The target is a bacterial GNAT family N-acetyltransferase.

Target sequence: MKHKGTVLLETDRLILRKFEYTDSIDMFKNWGSDDKVTKYLSWQTHRDIKDSEEILNLWISKYEDISDYNWVIELKDIKEAIGNISIVKLEDANEACEIGYCISSQYWNKGITTEAFKAIIKYLFEEVGMNRICAKHDIDNVASGKVMQKCGMTYEGTLREVQIRNNRYSSLAVYSILKREWKN

Starting minibinder sequence: MTEEEREERYKLARDVAREMNEEFDELLELIKEKNPDLTDEEFKELKKIQQKILFKPIRKLFDILGLNQ

Predicted structure:
């Protein structure tokens, strides 16, 4: 396994690229300020453009590290950033990682997340040399589970009440895919 | 403010920011042309500085246009 970082990837509808500071407007508009997007996530909804700028300062600073993987999802048709997909946990010794993602609620149920995730899985298996890629979703977020299934991932179990979100205990379903299962 | 009006204000802020960034890109290319000793790393750093300069104008646009929540 050899880290290659956040390289440019392209799909039929998407450009997956490094964040730039000029992405602040699209981030705030399309997903950062949307309570529907943050409902099942751990970060605070952005209320001021400065919140988006602060996150971009942090994320862009990490690209100096070749082991950092964080793509903005740009939709080609409108030339706007509509979300991101990243490694949220990396285990080099086990050649394994966990993927997190979110996109604008306007673009849910259009196969966009699945398209982005498949491109990332391909890159991480074929170019980086991961053995295991996993993702987790709140069990109430059924759509996220369908994305993982469409990517060919296998359900492994549910972490019961593993986190607190909005003054309630949340359970997370775990999905994974192994390199030997990936044919594309 | 209606959702249509909000969308148009976002488009305005985005268009202004893109135009400013394009103007700065032209300036950076001129700087590179007149300073052939610039390394690729130095040029990348100038691009980062350029993009961060836009934070203040963008904040001002958001205040004027009422786009914060």
């Amino acid at each position: 396994m050899k880290h290659k970082g956040t390289v440019l990837l392209e799909t039929d509808r998407l450009i997956l690229r490094k964040f730039e500071y000029t992405d602040s407007i699209d981030m705030f508009k399309n997903w950062g300020s949307d309570d529907k997007v943050t409902k099942y996530l751990s970060w605070q909804t952005h209320r001021d453009i400065k919140d988006s700028e602060e996150i971009l300062n942090l994320w862009i600073s990490k690209y100096e590290d070749i082991s950092d993987y964080n793509w903005v999802i740009e939709l080609k048709d409108i030339k706007e950033a509509i979300g991101n997909i990243s490694i949220v946990k990396l285990e080099d010794a086990n050649e394994a990682c966990e993927i997190g993602y979110c996109i604008s609620s306007q673009y849910w149920n259009k196969g966009i997340t699945t398209e982005a995730f498949k491109a990332i899985i391909k890159y991480l298996f074929e170019e980086v040399g991961m053995n295991r890629i996993c993702a987790k979703h709140d069990i109430d977020n059924v759509a996220s589970g369908k994305v993982m299934q469409k990517c060919g991932m296998t359900y492994e179990g549910t972490l019961r009440e593993v986190q607190i979100r909005n003054n309630r205990y949340s359970s997370l379903a775990v999905y994974s895919i192994l390199k030997r299962e990936w044919k594309n | 403010m209606t959702e249509e009006e909000r969308e148009e204000r976002y488009k305005l802020a985005r268009d202004v920011a893109r135009e400013m960034n394009e103007e700065f890109d032209e300036l950076l290319e001129l700087i590179k042309e007149k300073n052939p000793d610039l390394t690729d790393e130095e040029f990348k750093e100038l691009k980062k500085i350029q993009q961060k300069i836009l934070f203040k104008p963008i904040r001002k646009l958001f205040d004027i246009l009422g786009l914060n929540q």

All structures here are computed, and every effect on binding is a prediction rather than a measurement.

## Candidate 1

Together, the binder mutations E7I, R14Q and Q69E are predicted to weaken binding greatly. In the starting binder's first helix, E7 and R14 form salt bridges with target K29 and D26, while Q69 in the tail hydrogen-bonds to target S33 and R47. The candidate cannot be placed reliably on the target, possibly because both bridging charges are gone. The starting design remains the parent sequence.

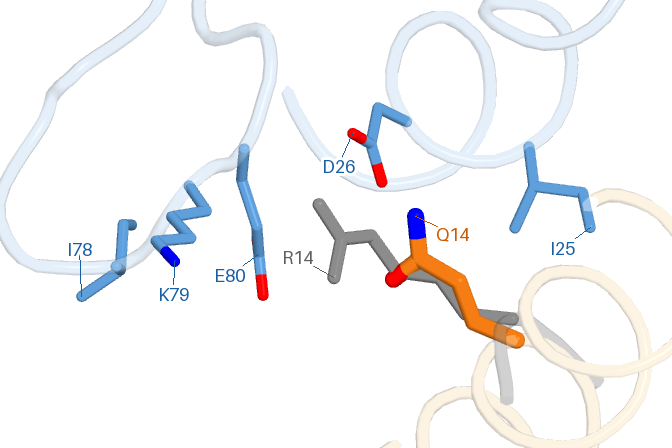
R14Q overlaid on the starting pose near target D26, K79 and E80, with the old side chain gray, the new one orange and target residues blue. Dashes in these pictures mark polar contacts in a single prediction; the description keeps to bonds found in a majority of the models.

## Candidate 2

Predicted affinity is far lower with E7A, R14M, I58K and L67F. The same two charges disappear, and lysine replaces a second-helix isoleucine that rests against target I25, a poor partner for a charge. The tail's L67 only grazes target F28 in the parent sequence. No dependable binding mode emerges, so the new contacts are unknown.

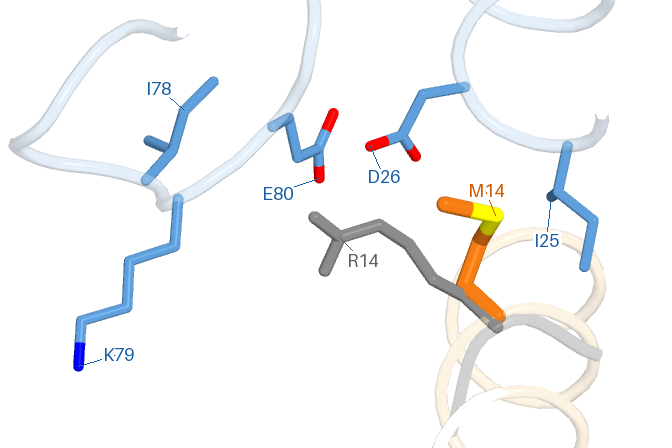
R14M overlaid on the starting pose near target I25, D26 and E80.

## Candidate 3

K48Y with R59E is predicted to be harmless but no improvement, and neither is kept. On the second helix, Y48 preserves the contact with target Y21, adds a hydrogen bond to it and reaches target I60. E59 still lies against target I49, K50 and E53, but trades a salt bridge with E53 for a like-charge encounter. The effects may cancel, or both may be small.

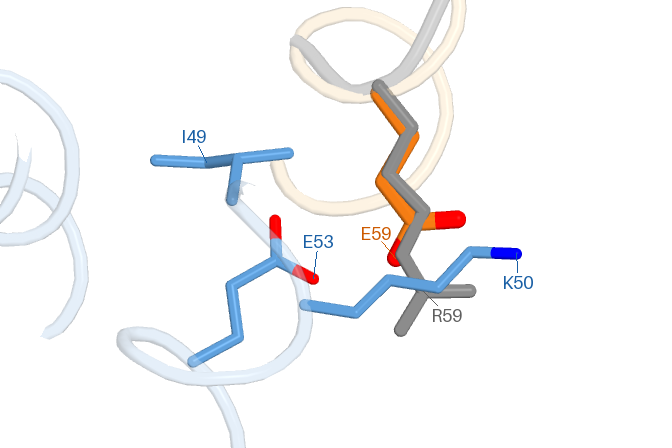
R59E beside target I49, K50 and E53.

## Candidate 4

Y10F, D25K, Q51M and K56G are predicted to strengthen binding, and all enter the parent sequence. F10 covers target F28 and K29 as tyrosine does. K25 gains a salt bridge to target E20, a charge that aspartate would repel, and binder N21 now hydrogen-bonds there too. M51 gives up a hydrogen bond to the backbone of target Y21 but packs against Y21 and N57, while position 56 stays off the interface. The new links to E20 are a plausible cause, though no mutation is tested alone.

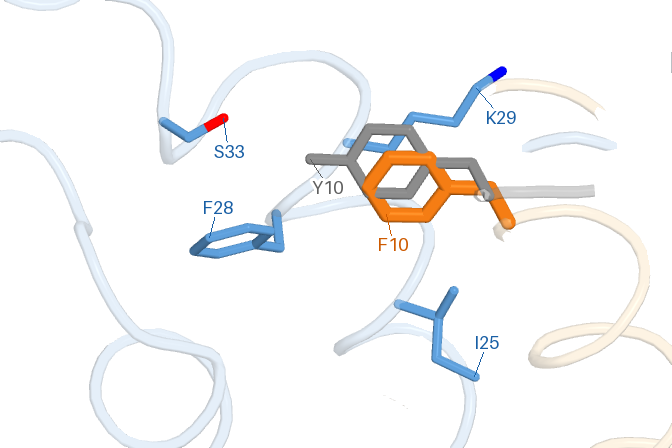
Y10F beside target I25, F28 and K29.

## Candidate 5

The combination of K25A, K48M and I58A underperforms in silico and is dropped. Target E20 loses both its salt bridge and its hydrogen bond from binder N21. Alanine at 58 no longer reaches target I25, and M48 merely brushes target Y21. A new salt bridge from binder K44 to target E64 apparently cannot compensate.

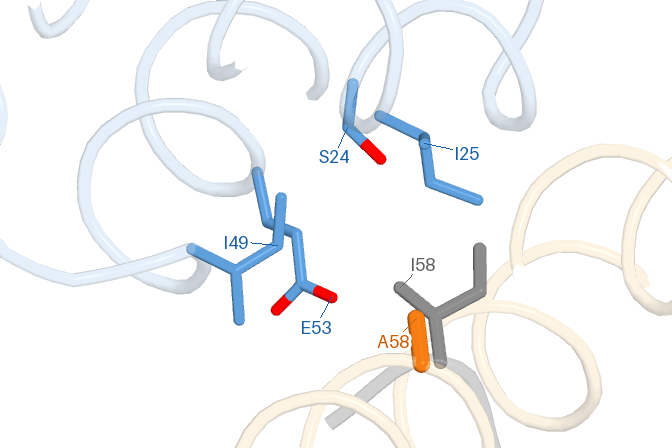
I58A near target I25, I49 and E53.

## Candidate 6

With E19D, L28V and R59E, predicted affinity is higher, and all three carry forward. The contacts do not readily explain this. First-helix positions 19 and 28 have no lasting target contact before or after, and E59 again replaces a salt bridge to target E53 with like charges. Binder K44 does gain a salt bridge to target E64, so the benefit may be indirect.

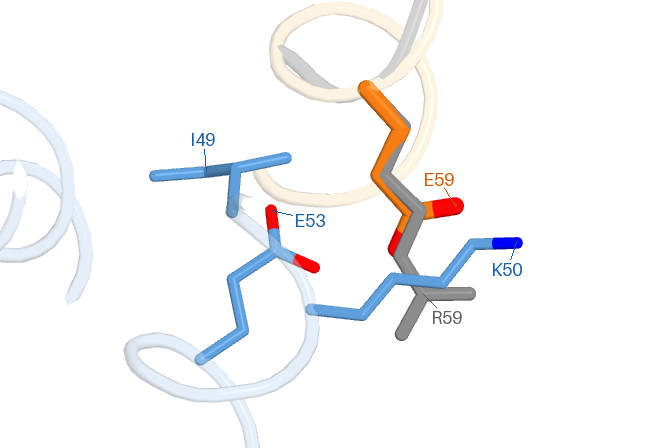
R59E facing target I49, K50 and E53.

## Candidate 7

F10L, K25G, L54I and E59W are predicted to be very harmful. L10 retains target K29 but loses F28, G25 removes the bridge to target E20, and I54 loses leucine's packing against target Y21 and T22. Glycine may also destabilize the first helix. W59 relieves the like-charge pairing and hydrogen-bonds to target E53, but the losses seem to dominate, and the parent sequence stands.

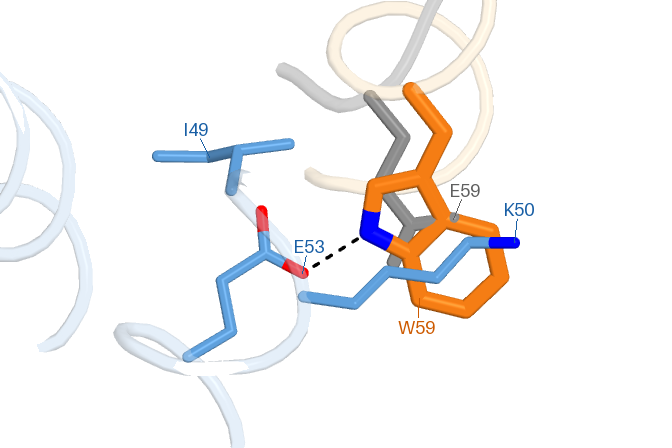
E59W beside target I49, K50 and E53.

## Candidate 8

Pairing K47I with F62V lowers predicted affinity sharply. Late in the second helix, F62 spans a hydrophobic patch of target I25, F28 and I49, whereas the smaller valine reaches only I49. Binder Q69 also loses contact with target F28. Position 47 is peripheral with either side chain, so the missing ring is the likelier cause.

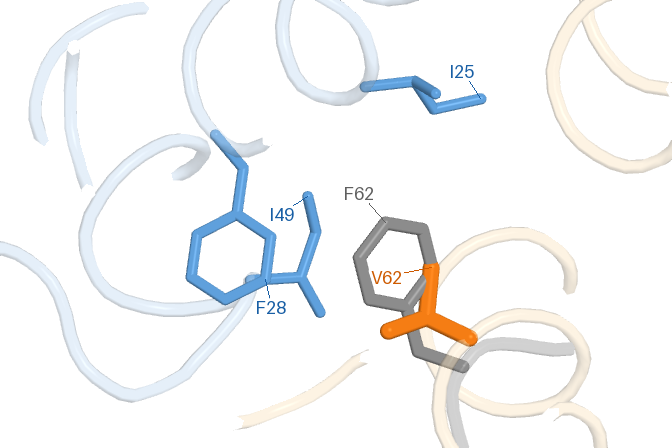
F62V at target I25, F28 and I49.

## Candidate 9

E7K, F10Y and E59R are predicted to weaken binding. Reversing the charge at 7 removes the salt bridge to target K29, and binder Q69 loses hydrogen bonds to target S33 and R47. Y10 keeps the same packing partners. R59 restores the salt bridge to target E53, but that attractive pairing does not rescue the set.

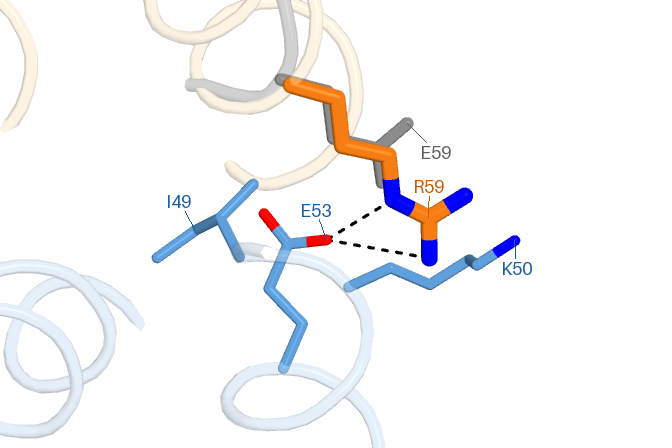
E59R beside target I49, K50 and E53.

## Candidate 10

The candidate carrying K47R, I58V and N68W underperforms badly in silico. In the tail, N68 hydrogen-bonds to target D48 and the backbone of I49. Bulky tryptophan does neither, and neighboring Q69 loses its hydrogen bonds to target R47. V58 holds target I25 but not I49. Although R47 of the binder gains packing against target Y21, a loosened tail and thinner hydrophobic contact probably outweigh it.

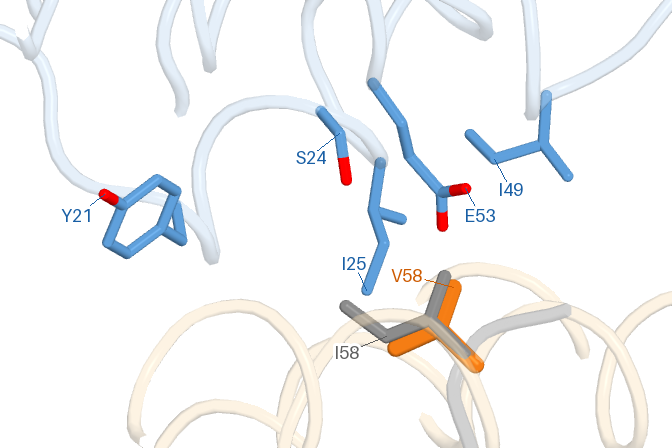
I58V near target Y21, I25 and I49.

## Candidate 11

E26A and K44R are predicted to be helpful, and both join the parent sequence. R44, on the second helix, keeps lysine's salt bridge to target E64, and binder position 26 stays off the interface, so the contacts offer no clear explanation. Arginine may pair with the carboxylate more favorably, or alanine may stabilize the first helix.

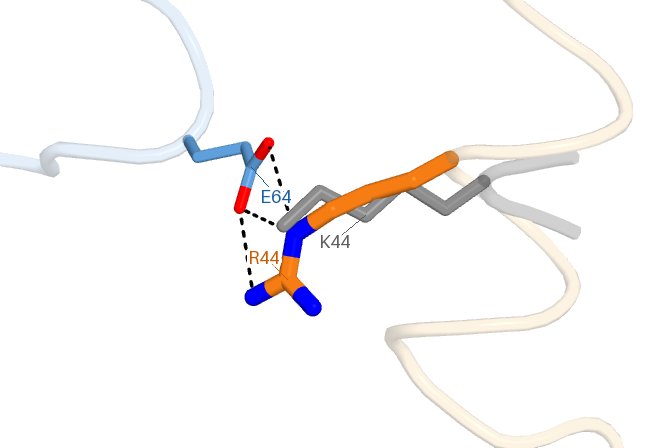
K44R opposite target E64.

## Candidate 12

Predicted affinity is lower with E7Y, R18D, N68K and Q69H. Y7 and D18 exchange salt bridges with target K29 and D26 for hydrogen bonds to target E80 and T22. In the tail, K68 only skims target D48, and H69 loses glutamine's contacts with target F28, S33 and R47. Either region could account for the decline, and nothing is kept.

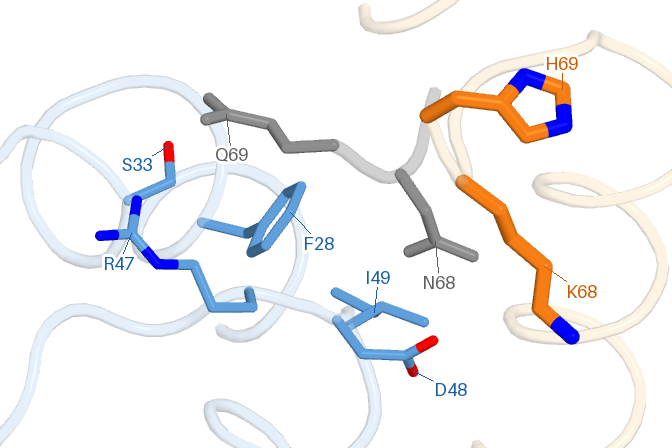
Q69H and N68K near target S33, R47, D48 and I49.

## Candidate 13

F10A, K47R and M51I are predicted to be harmful. Without the ring, A10 touches target K29 but not F28. I51 retains target Y21 but loses N57, which the longer methionine reaches, and binder R47 stays at the fringe. Reduced packing at 10 and 51 is a reasonable explanation.

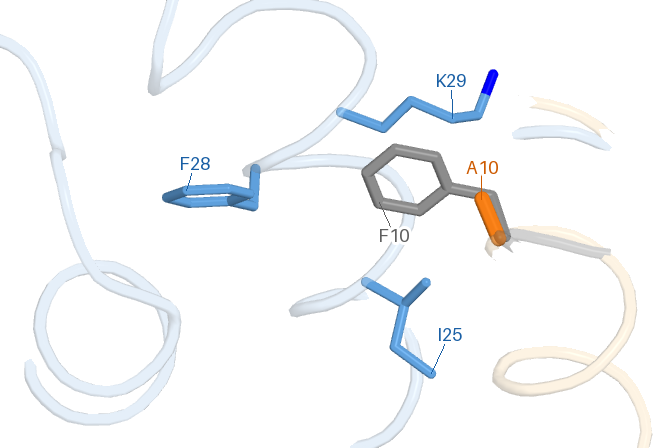
F10A beside target I25, F28 and K29.

## Candidate 14

Combining F10Y, M20L, Q50R and F62V is predicted to weaken binding greatly. V62 again keeps only target I49, and Y10 shifts from target F28 to I25, so neither position covers F28. The bridge from binder R44 to target E64 also breaks. L20 remains outside the interface, and R50 preserves contact with target Y21. A second large drop involving F62V suggests that the ring matters.

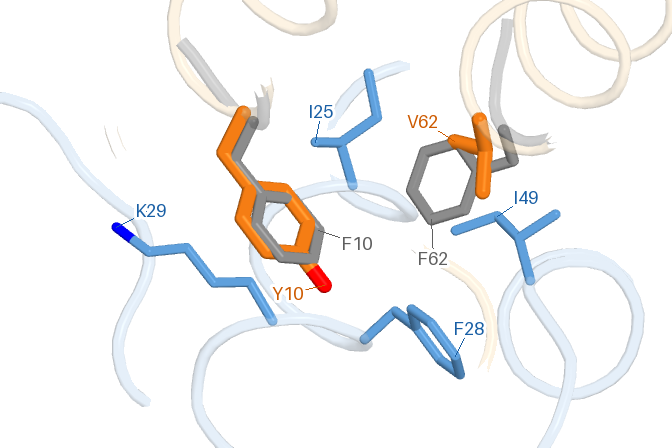
F10Y and F62V around target I25, F28, K29 and I49.

## Candidate 15

With F10Y, R44K and F55Y, predicted affinity is far lower. Y55 keeps target Y21 and E53 and adds a hydrogen bond to the E53 backbone, while K44 still pairs with target E64. However, Y10 loses target F28, and binder I58 loses target I49. The added hydroxyls may disturb the fit, though these modest changes do not fully explain so large a drop.

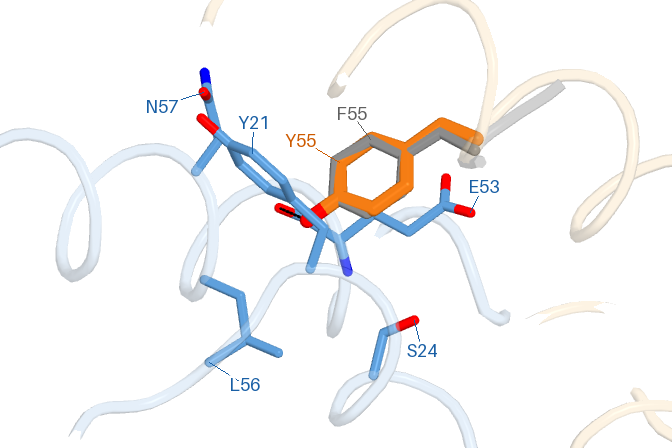
F55Y among target Y21, E53 and N57.

## Candidate 16

R14H, L54M and F62M underperform by a wide margin in silico. In the parent sequence, R14 forms salt bridges with target D26 and E80. Largely neutral histidine offers hydrogen bonds instead, and binder R18 loses its own bridge to D26. M54 keeps target T22 but not Y21. Because M62 still reaches all of phenylalanine's partners, the lost charge pairing is a plausible cause, though methionine may also fit less well.

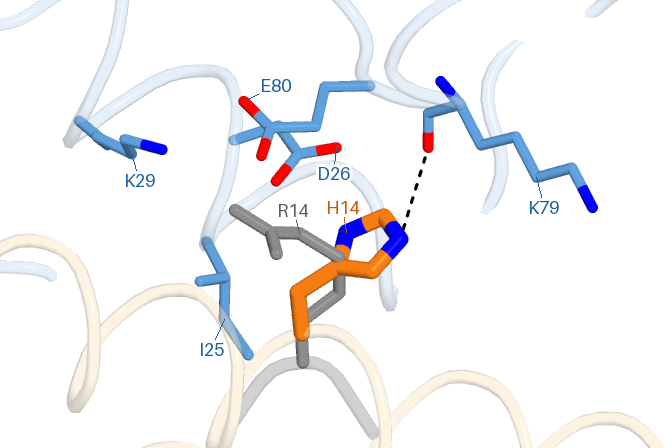
R14H near target D26, K79 and E80.

## The resulting design

Candidate 11 is the best overall, with predicted affinity far higher than the starting design's. It carries Y10F, E19D, D25K, E26A, L28V, K44R, Q51M, K56G and R59E.

Final sequence: MTEEEREERFKLARDVARDMNEEFKALVELIKEKNPDLTDEEFRELKKIQMKILFGPIEKLFDILGLNQ

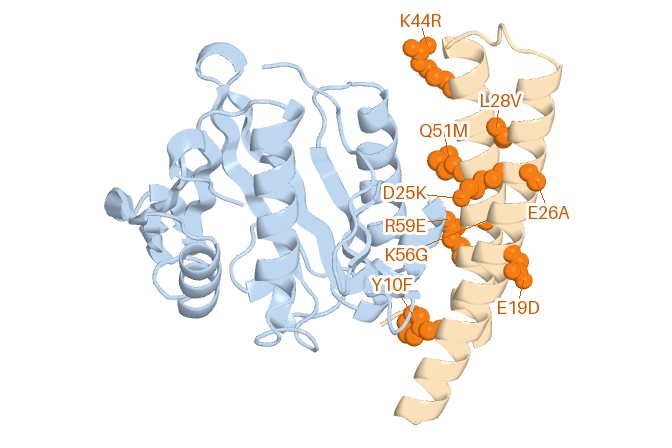
The final complex, with the target pale blue, the binder pale orange and side chains that differ from the start as orange spheres.

## What the predictions favor

Every candidate combines mutations, so preferences at single positions are inferences. The predictions favor large hydrophobic side chains over target I25, F28 and I49, supplied by binder F10, I58 and F62. Binder M51, L54 and F55 extend this packing around target Y21.

Around that core, they favor positive charges facing the target's acids: binder R14 at D26 and E80, R18 at D26, K25 at E20, and R44 at E64. Acidic binder E7 complements target K29. Position 59 is the exception, since glutamate is tolerated beside target E53. In the tail, the amides N68 and Q69 suit the hydrogen-bonding groups of target S33, R47, D48 and I49.

The changes to avoid are those found in candidates predicted to bind more weakly: smaller side chains at binder positions 10, 58 and 62, tyrosine at 10 or 55, loss of the pairing charges at 7, 14, 18 and 25, and replacement of the tail amides.